Fitting a nanobody to a DUF3297 family protein

How can a binder cover exposed hydrophobic side chains when acidic and basic ones lie close beside them? That is the problem at this site on a DUF3297 family protein from Comamonas: burying nonpolar surface usually pays, while burying an unpartnered charge usually costs. All structures and binding effects here are computed, not measured, and may be mistaken.

The target sequence is: MTQPTERPALPDHLSIDPRSPHFVAAVFEHDVGIRFNGQERQDVEEYCVSEGWVKVPAGKTLDRKGRPLLMKLKGTVEAYYR

The starting nanobody is: QVQLQESGGGLVQPGGSLRLSCAASGSIVRRYNRGWYRQDPGKGRELVALISSSGGTWYAGSVKGRFTISRDNAKNTVYLEMSSLKPEDTAVYYCNAMGGSIASLRLQFWGQGTQVTVSS

The two are predicted to dock like this:
């Protein structure tokens, strides 16, 4: 019988980018959902709940350092564990 | 469907080096984060290294400075170059492909594992 590990509290600011100070590896062991303006989004790479934004890919365009260009969308953000 | 296959494990003396490879089927993996995990007998899997689709890397504190993850998107392959190996690095090493967004991390694919043993 497998016991779930204790889940960390979802941070106010979270990024999937391992170079970011907002990367929290323990969160990625769990199933996270993101709603933006009340709608589920599957493409969020970074969020901040208190500042009210998400970052999503702007296509496949990369910056000069090889990182994907991200588009910041301002709105109501909810992060939750499924 | 994505399939992952690890190779490069083996027996090595302390201080030695190994290079693990993880080949993937399917071009969709280029959009995924790729990682290496390890598992000792009787313990859970530990994330060892992660490389994002854009090439950003992360390492567990226990391996930082000794292990290097890289990817070759043309070959759909990631590598883990391990140096200064210690007995505590002994484990089965699994490669993984994870979705490239916070909400897609549950969409994970795993290899079968390759044994690394560090012993004199």
């Amino acid at each position: 019988m497998t016991q779930p590990t204790e889940r960390p509290a979802l941070p106010d600011h979270l990024s999937i980018d391992p170079r970011s100070p907002h990367f929290v590896a323990a969160v990625f062991e769990h199933d996270v959902g993101i709603r933006f303006n009340g709608q589920e989004r599957q493409d969020v790479e970074e969020y901040c709940v208190s500042e009210g934004w998400v970052k999503v890919p702007a296509g496949k365009t990369l910056d000069r350092k090889g990182r994907p260009l991200l588009m910041k969308l301002k709105g109501t953000v909810e992060a939750y564990y499924r | 469907q994505v399939q992952l296959q690890e190779s490069g494990g083996g027996l090595v003396q302390p201080g030695g080096s190994l290079r693990l490879s993880c080949a993937a089927s399917g071009s969709i993996v280029r959009r995924y984060n790729r990682g290496w995990y390890r598992q000792d007998p009787g313990k859970g899997r530990e994330l060892v290294a992660l490389i994002s689709s854009s090439g950003g890397t992360w390492y567990a504190g226990s391996v930082k400075g000794r292990f290097t993850i890289s990817r070759d998107n043309a070959k759909n392959t990631v590598y883990l170059e391990m140096s200064s190996l210690k007995p505590e690095d002994t484990a089965v090493y699994y490669c993984n492909a994870m979705g490239g967004s916070i909400a897609s991390l549950r969409l994970q694919f795993w290899g079968q594992g390759t044994q690394v043993t560090v012993s004199s």

Residues are numbered sequentially along each chain, without an antibody numbering scheme. At the start, the binder's CDR2 loop lies against target P18, F23 and A25, while its CDR3 loop reaches target F28, I34 and their neighbors. Each mutant is built on the running best, initially this design, and compared with it. Every swap names a binder residue.

What does I102D do in CDR3? It is predicted to be damaging, and is dropped. The isoleucine sits among target L14, F28, V32, I34 and Y47, touches E45 and E46, and makes a backbone hydrogen bond with V44. With aspartate there is no reliable pose, so the new contacts are unknown. A carboxylate probably fares badly in a hydrophobic pocket bordered by acids.

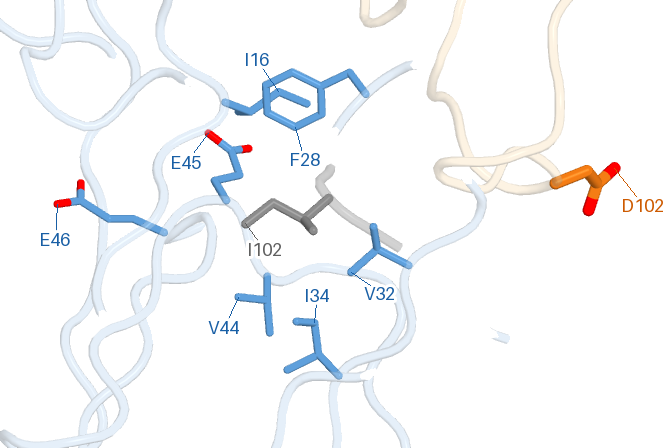
I102D laid onto the earlier design's pose near target F28, V32, I34 and E45, with the old side chain gray, the new one orange and target residues blue. Here and below, any dashes link polar atoms that lie close in one sampled model; the description keeps to bonds found in a majority of the models.

How does G99P, also in CDR3, fare? The modelled interface improves, and this mutant becomes the running best. Neither residue at 99 holds a steady contact with the target, but binder S104 gains a backbone hydrogen bond with target V32, and binder L107 now rests against target Q42. Proline restricts a backbone that glycine leaves flexible, so it may help by shaping the loop.

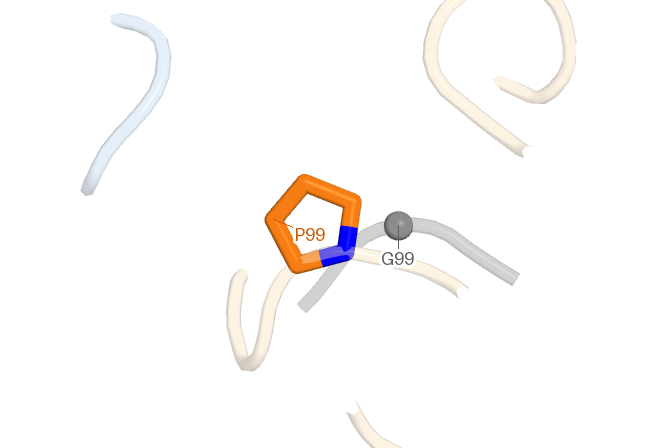
G99P, with no target residue close enough to be drawn.

What happens with S53R/G55R/W58H in CDR2? The combination is predicted to weaken binding and is discarded. Binder R53 forms a salt bridge with target E45 and touches P68, whereas R55, like the glycine, only grazes target R19. Binder H58 keeps the tryptophan's contacts with target F23 and A25 and adds P18, but the S104 bond to target V32 disappears. A smaller, more polar ring or added positive charge near R19 could be responsible; the swaps cannot be separated.

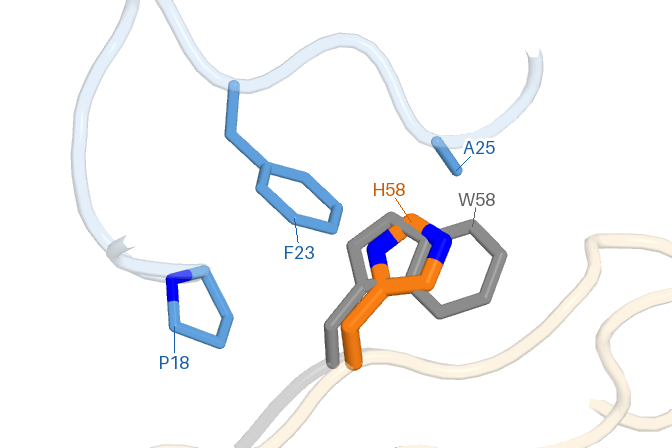
W58H beside target P18, F23 and A25.

Where does I102L lead? The modelled interface deteriorates, so isoleucine stays. Leucine occupies the same pocket, trading target V32 for I16, but the pose shifts. Binder M98 and W110 find new contacts, while framework Y37 and L47 lose hydrogen bonds to target F28 and E29, and binder L50 leaves target F23. Leucine branches one carbon farther from the backbone than isoleucine, which suggests that shape matters here as well as hydrophobicity.

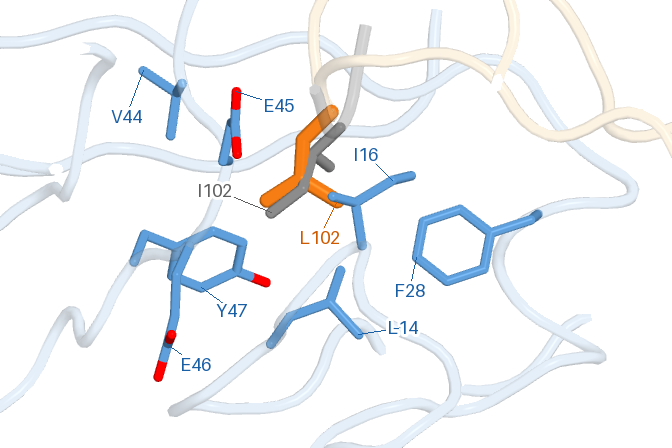
I102L among target L14, I16, F28 and Y47.

What about L50I in CDR2? It is predicted to be tolerated, without displacing the running best. The side chain exchanges contact with target F23 for contact with P18, and binder R106 settles against target D31. One nonpolar contact apparently substitutes for another.

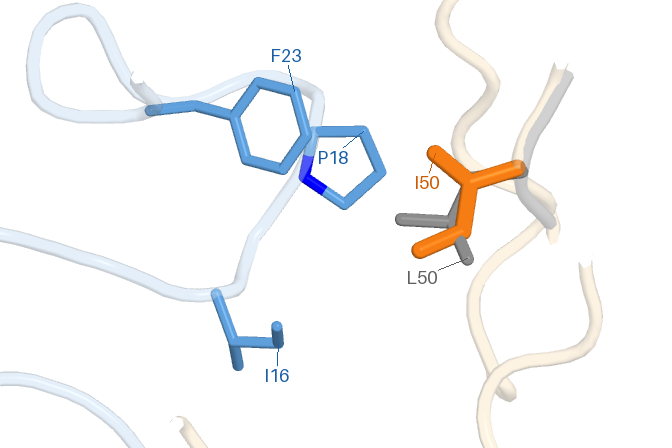
L50I near target I16, P18 and F23.

What is the effect of G100L in CDR3? The modelled interface is about as good as before, and the swap is left behind. Glycine only brushes target I16 and E45, whereas leucine lies against E45. Binder N33 gains a hydrogen bond to the target I16 backbone, but binder S104 loses its bond with V32, so gains and losses may cancel.

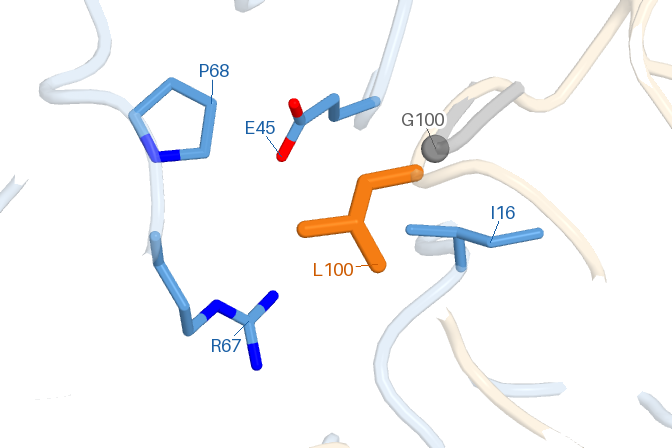
G100L with target I16, E45, R67 and P68.

How does G100S compare? It is computed to be neutral and is not kept. The serine hydrogen-bonds to target E45, and binder R31, S101 and A103 add contacts. However, binder Y37, L47 and S104 lose their hydrogen bonds to target F28, E29 and V32. A new bond need not bring a net gain, especially where it may merely replace one to water.

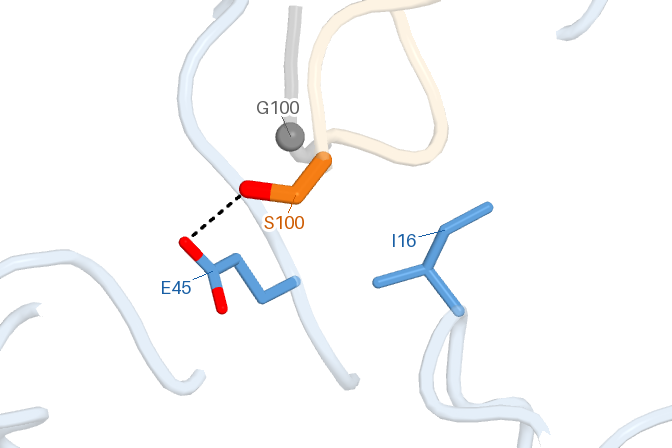
G100S beside target I16 and E45.

And G100P? This swap is predicted to be advantageous and joins G99P in the running best. Proline presses against target E45, although binder Y37 and S104 lose hydrogen bonds and binder L107 leaves target Q42. Leucine also reached E45 without benefit, so contacts alone do not explain the gain. Consecutive prolines plausibly stiffen the stretch leading to binder I102.

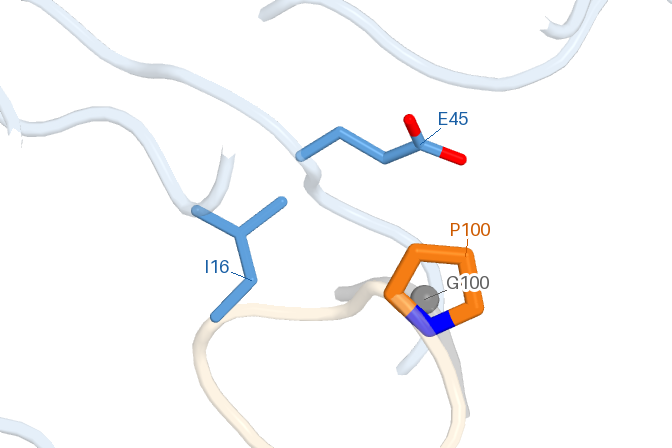
G100P beside target I16 and E45.

What comes of N33H in CDR1? The predicted effect is negligible, and the running best stands. Asparagine hardly reaches target I16, while histidine hydrogen-bonds to its backbone and lays its ring against P18. The fit looks sensible, yet these contacts bring no clear advantage by themselves.

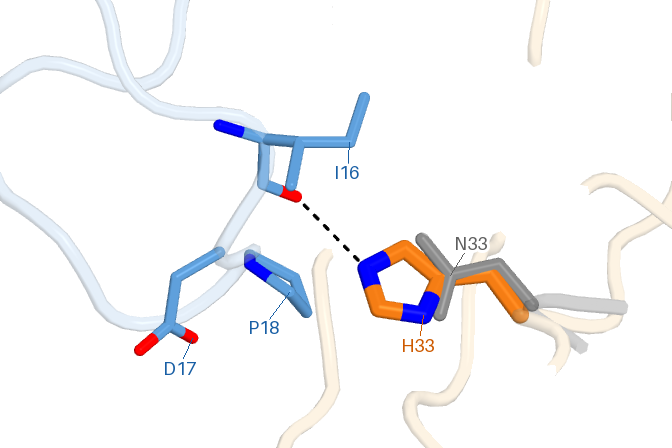
N33H next to target I16, D17 and P18.

What follows from P100A? It is computed to be unfavorable, and proline remains. Alanine only skims target I16 and E45, and binder S53 loses a hydrogen bond to the backbone of target G66. Removing the ring takes away both packing and backbone restraint, and either could matter.

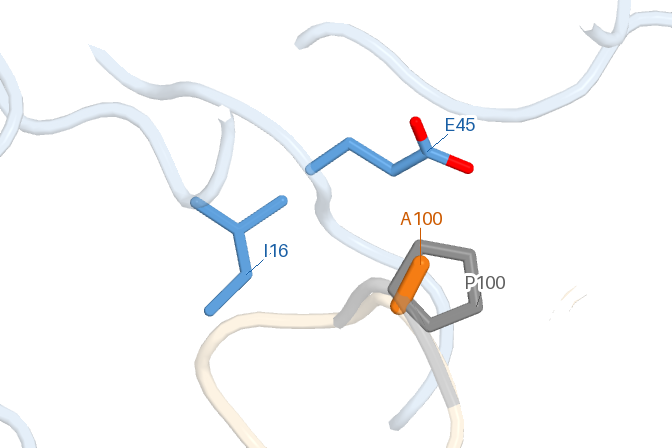
P100A near target I16 and E45.

How does the pocket respond to I102V? The swap is predicted to be tolerated, though it is not adopted. Valine keeps the backbone bond with target V44 and the contacts with L14, F28, I34 and Y47, giving up V32, E45 and E46 while reaching S15 and I16. Like isoleucine, it branches at the beta carbon. Set beside the aspartate and leucine mutants, this suggests a preference for a nonpolar, beta-branched side chain.

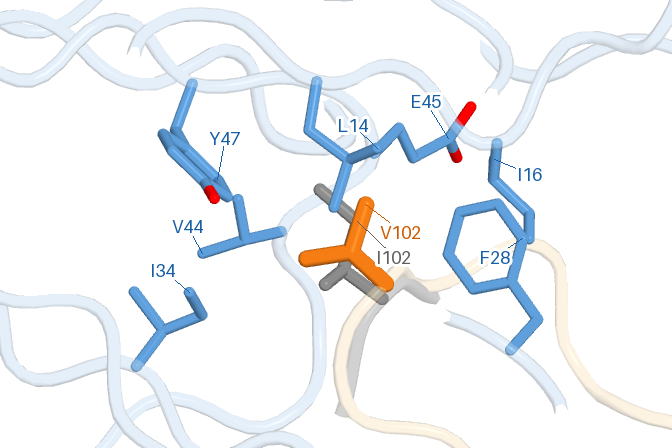
I102V among target L14, I16, F28, I34 and Y47.

What does N33H/S54D/R106G, spanning all three CDRs, produce? It is predicted to strengthen binding greatly, and all three swaps enter the running best. Binder H33 again engages target I16 and P18. Where serine barely met target K65, G66 and R67, binder D54 forms salt bridges with R19 and R67, plus a backbone hydrogen bond to R19. Binder G106 has no steady contact, giving up the arginine's salt bridge with target D31 but also its closeness to the like-charged R82.

In the framework, binder Y37 regains its bond to target F28, and binder R45 bonds to target T5. Since N33H alone was neutral, the gain probably involves better charge matching at 54, at 106 or at both, but neither swap is tested alone.

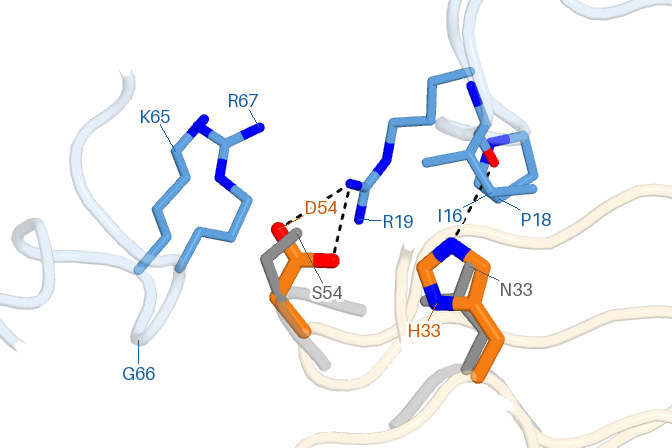
S54D and N33H with target I16, P18, R19, K65, G66 and R67.

What changes with G55D in CDR2? The modelled interface holds about level, so glycine stays. Aspartate, like glycine, only grazes target R19, while binder H33 loses contact with target P18 and binder R45 loses its bond to T5. An acid near an arginine seems to offer little when the two do not pair.

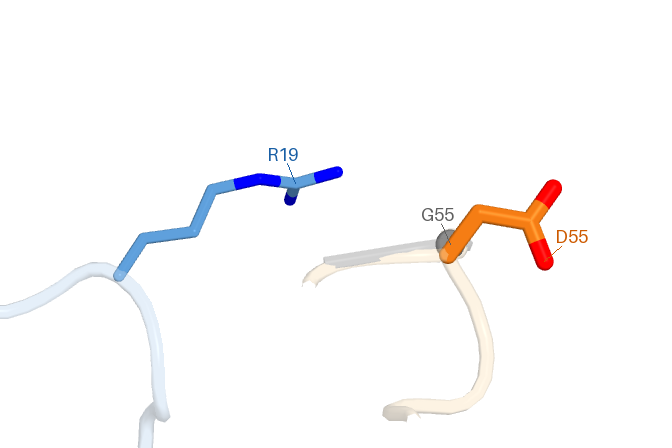
G55D near target R19.

What is the result of G56E/T57N/P100V, across CDR2 and CDR3? The modelled interface deteriorates sharply, and the mutant is set aside. Binder E56 touches target R19, N57 loses the threonine's faint contact with P18, and V100 barely reaches E45. Binder R31 gains a salt bridge with target E45, but framework Y37 and R45 lose hydrogen bonds. Given P100A, losing proline is a reasonable suspect, although the CDR2 swaps may contribute.

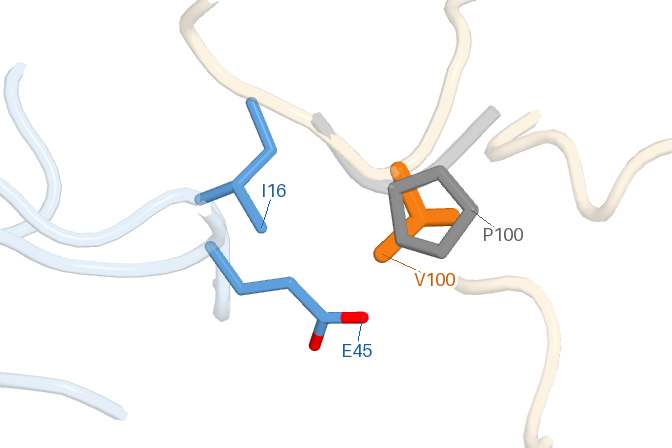
P100V beside target I16 and E45.

What does P100N do on its own? It is predicted to be severely damaging and is not carried forward. Asparagine makes only glancing contact with target I16, E45 and P68. Binder A103 loses its backbone bond to target Q42, and binder R45 no longer packs against target E29. These more distant losses fit the idea that proline positions the loop.

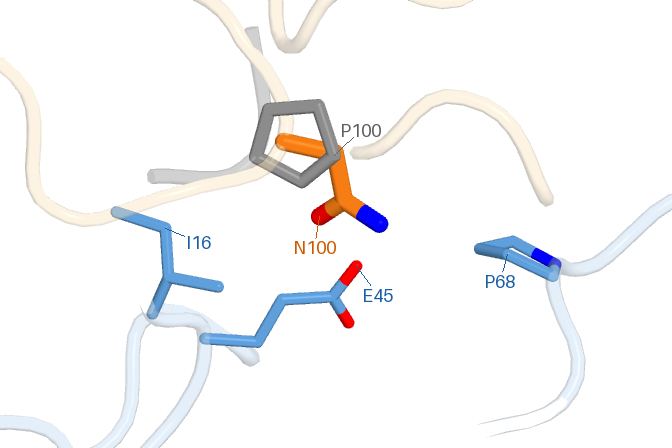
P100N with target I16, E45 and P68.

How does G55P turn out? It is computed to make little difference, and the running best is unchanged. Proline has no steady target contact. Neighboring binder D54 loses its backbone bond to target R19 and comes near the like-charged D17, while binder R45 and M98 also lose contacts. These losses do not explain the level outcome, but position 55 appears permissive.

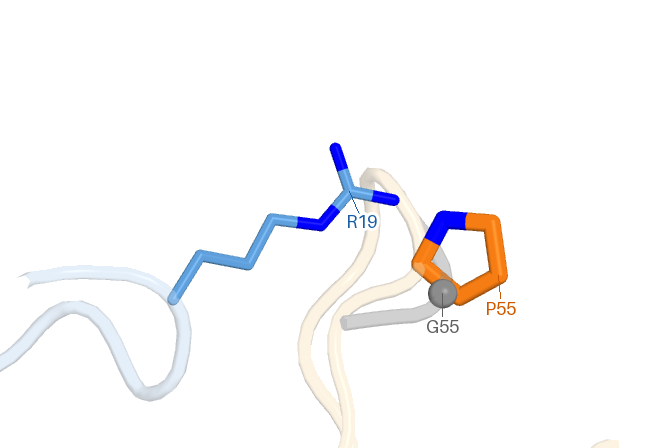
G55P near target R19.

What happens under R31N/S52Y/L105I, one swap in each CDR? The set is computed to be strongly unfavorable and is discarded. Binder N31 loses the arginine's contact with target L62. Binder Y52 extends beyond the serine's contact with target P18 to R19, and hydrogen-bonds to D17. Binder I105 gives up the leucine's packing on target D31 and R82 and its backbone bond to Q42. The pose shifts, and binder H33 lets go of target I16 and P18. Crowding by tyrosine or a poorer fit at 105 is plausible, but no single cause is established.

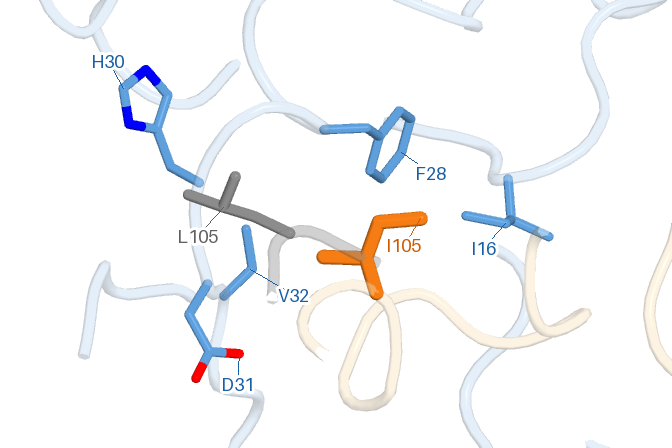
L105I, with the old binder laid onto the new pose, near target F28, H30, D31 and V32.

What results from R31E/S53T/A103W, again one in each CDR? It is predicted to weaken binding substantially, and none of the swaps is kept. Binder E31 loses target L62, and T53 loses the serine's slight touch on G66. Alanine at 103 nestles against target G33 and I34 with a backbone bond to Q42; tryptophan reaches E40 and R82 but loses I34 and that bond. Binder H33 again releases target I16 and P18. The large ring may not fit, though the charge reversal at 31 could also be costly.

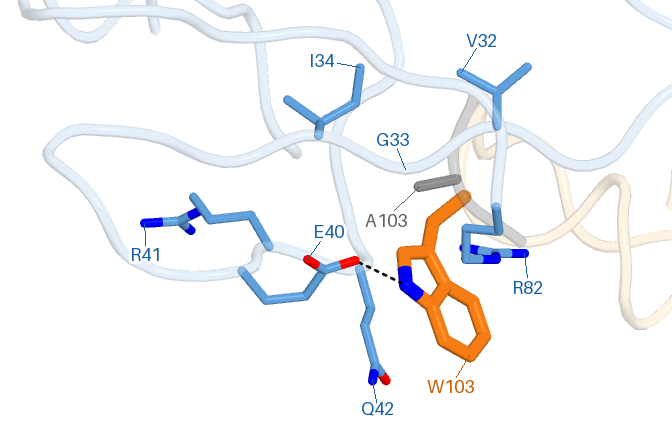
A103W among target G33, I34, E40, Q42 and R82.

The best design overall carries N33H/S54D/G99P/G100P/R106G. It is predicted to bind far better than the start, with a confidently modelled interface.

Its sequence is: QVQLQESGGGLVQPGGSLRLSCAASGSIVRRYHRGWYRQDPGKGRELVALISSDGGTWYAGSVKGRFTISRDNAKNTVYLEMSSLKPEDTAVYYCNAMPPSIASLGLQFWGQGTQVTVSS

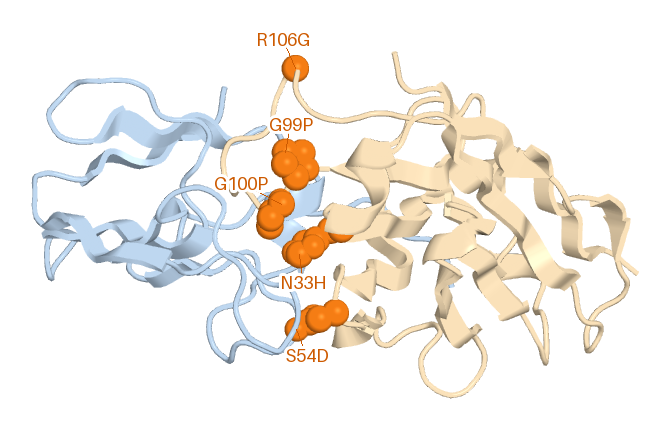
The final complex, with the target pale blue, the binder pale orange and side chains that differ from the start shown as orange spheres.

What, then, does this target want? The predictions favor isoleucine or valine at binder 102, in the pocket formed by target L14, F28, I34 and Y47, with prolines at 99 and 100 leading into it. Binder A103 and L105 add packing and backbone bonds to target Q42. Binder H33, L50, S52 and W58 cover the patch around target I16, P18, F23 and A25, with isoleucine also acceptable at 50, and framework Y37, R45 and L47 hold target F28 and E29. An acid at binder 54, between target R19 and R67, is favored together with glycine in place of arginine at 106, near target R82.

The predictions argue against aspartate or leucine at binder 102 and against replacing P100. Bulky residues at 52 and 103, and the loss of R31, W58 or L105, call for caution, though the evidence comes only from combined swaps. Added contacts alone are a poor guide to how the modelled interface fares.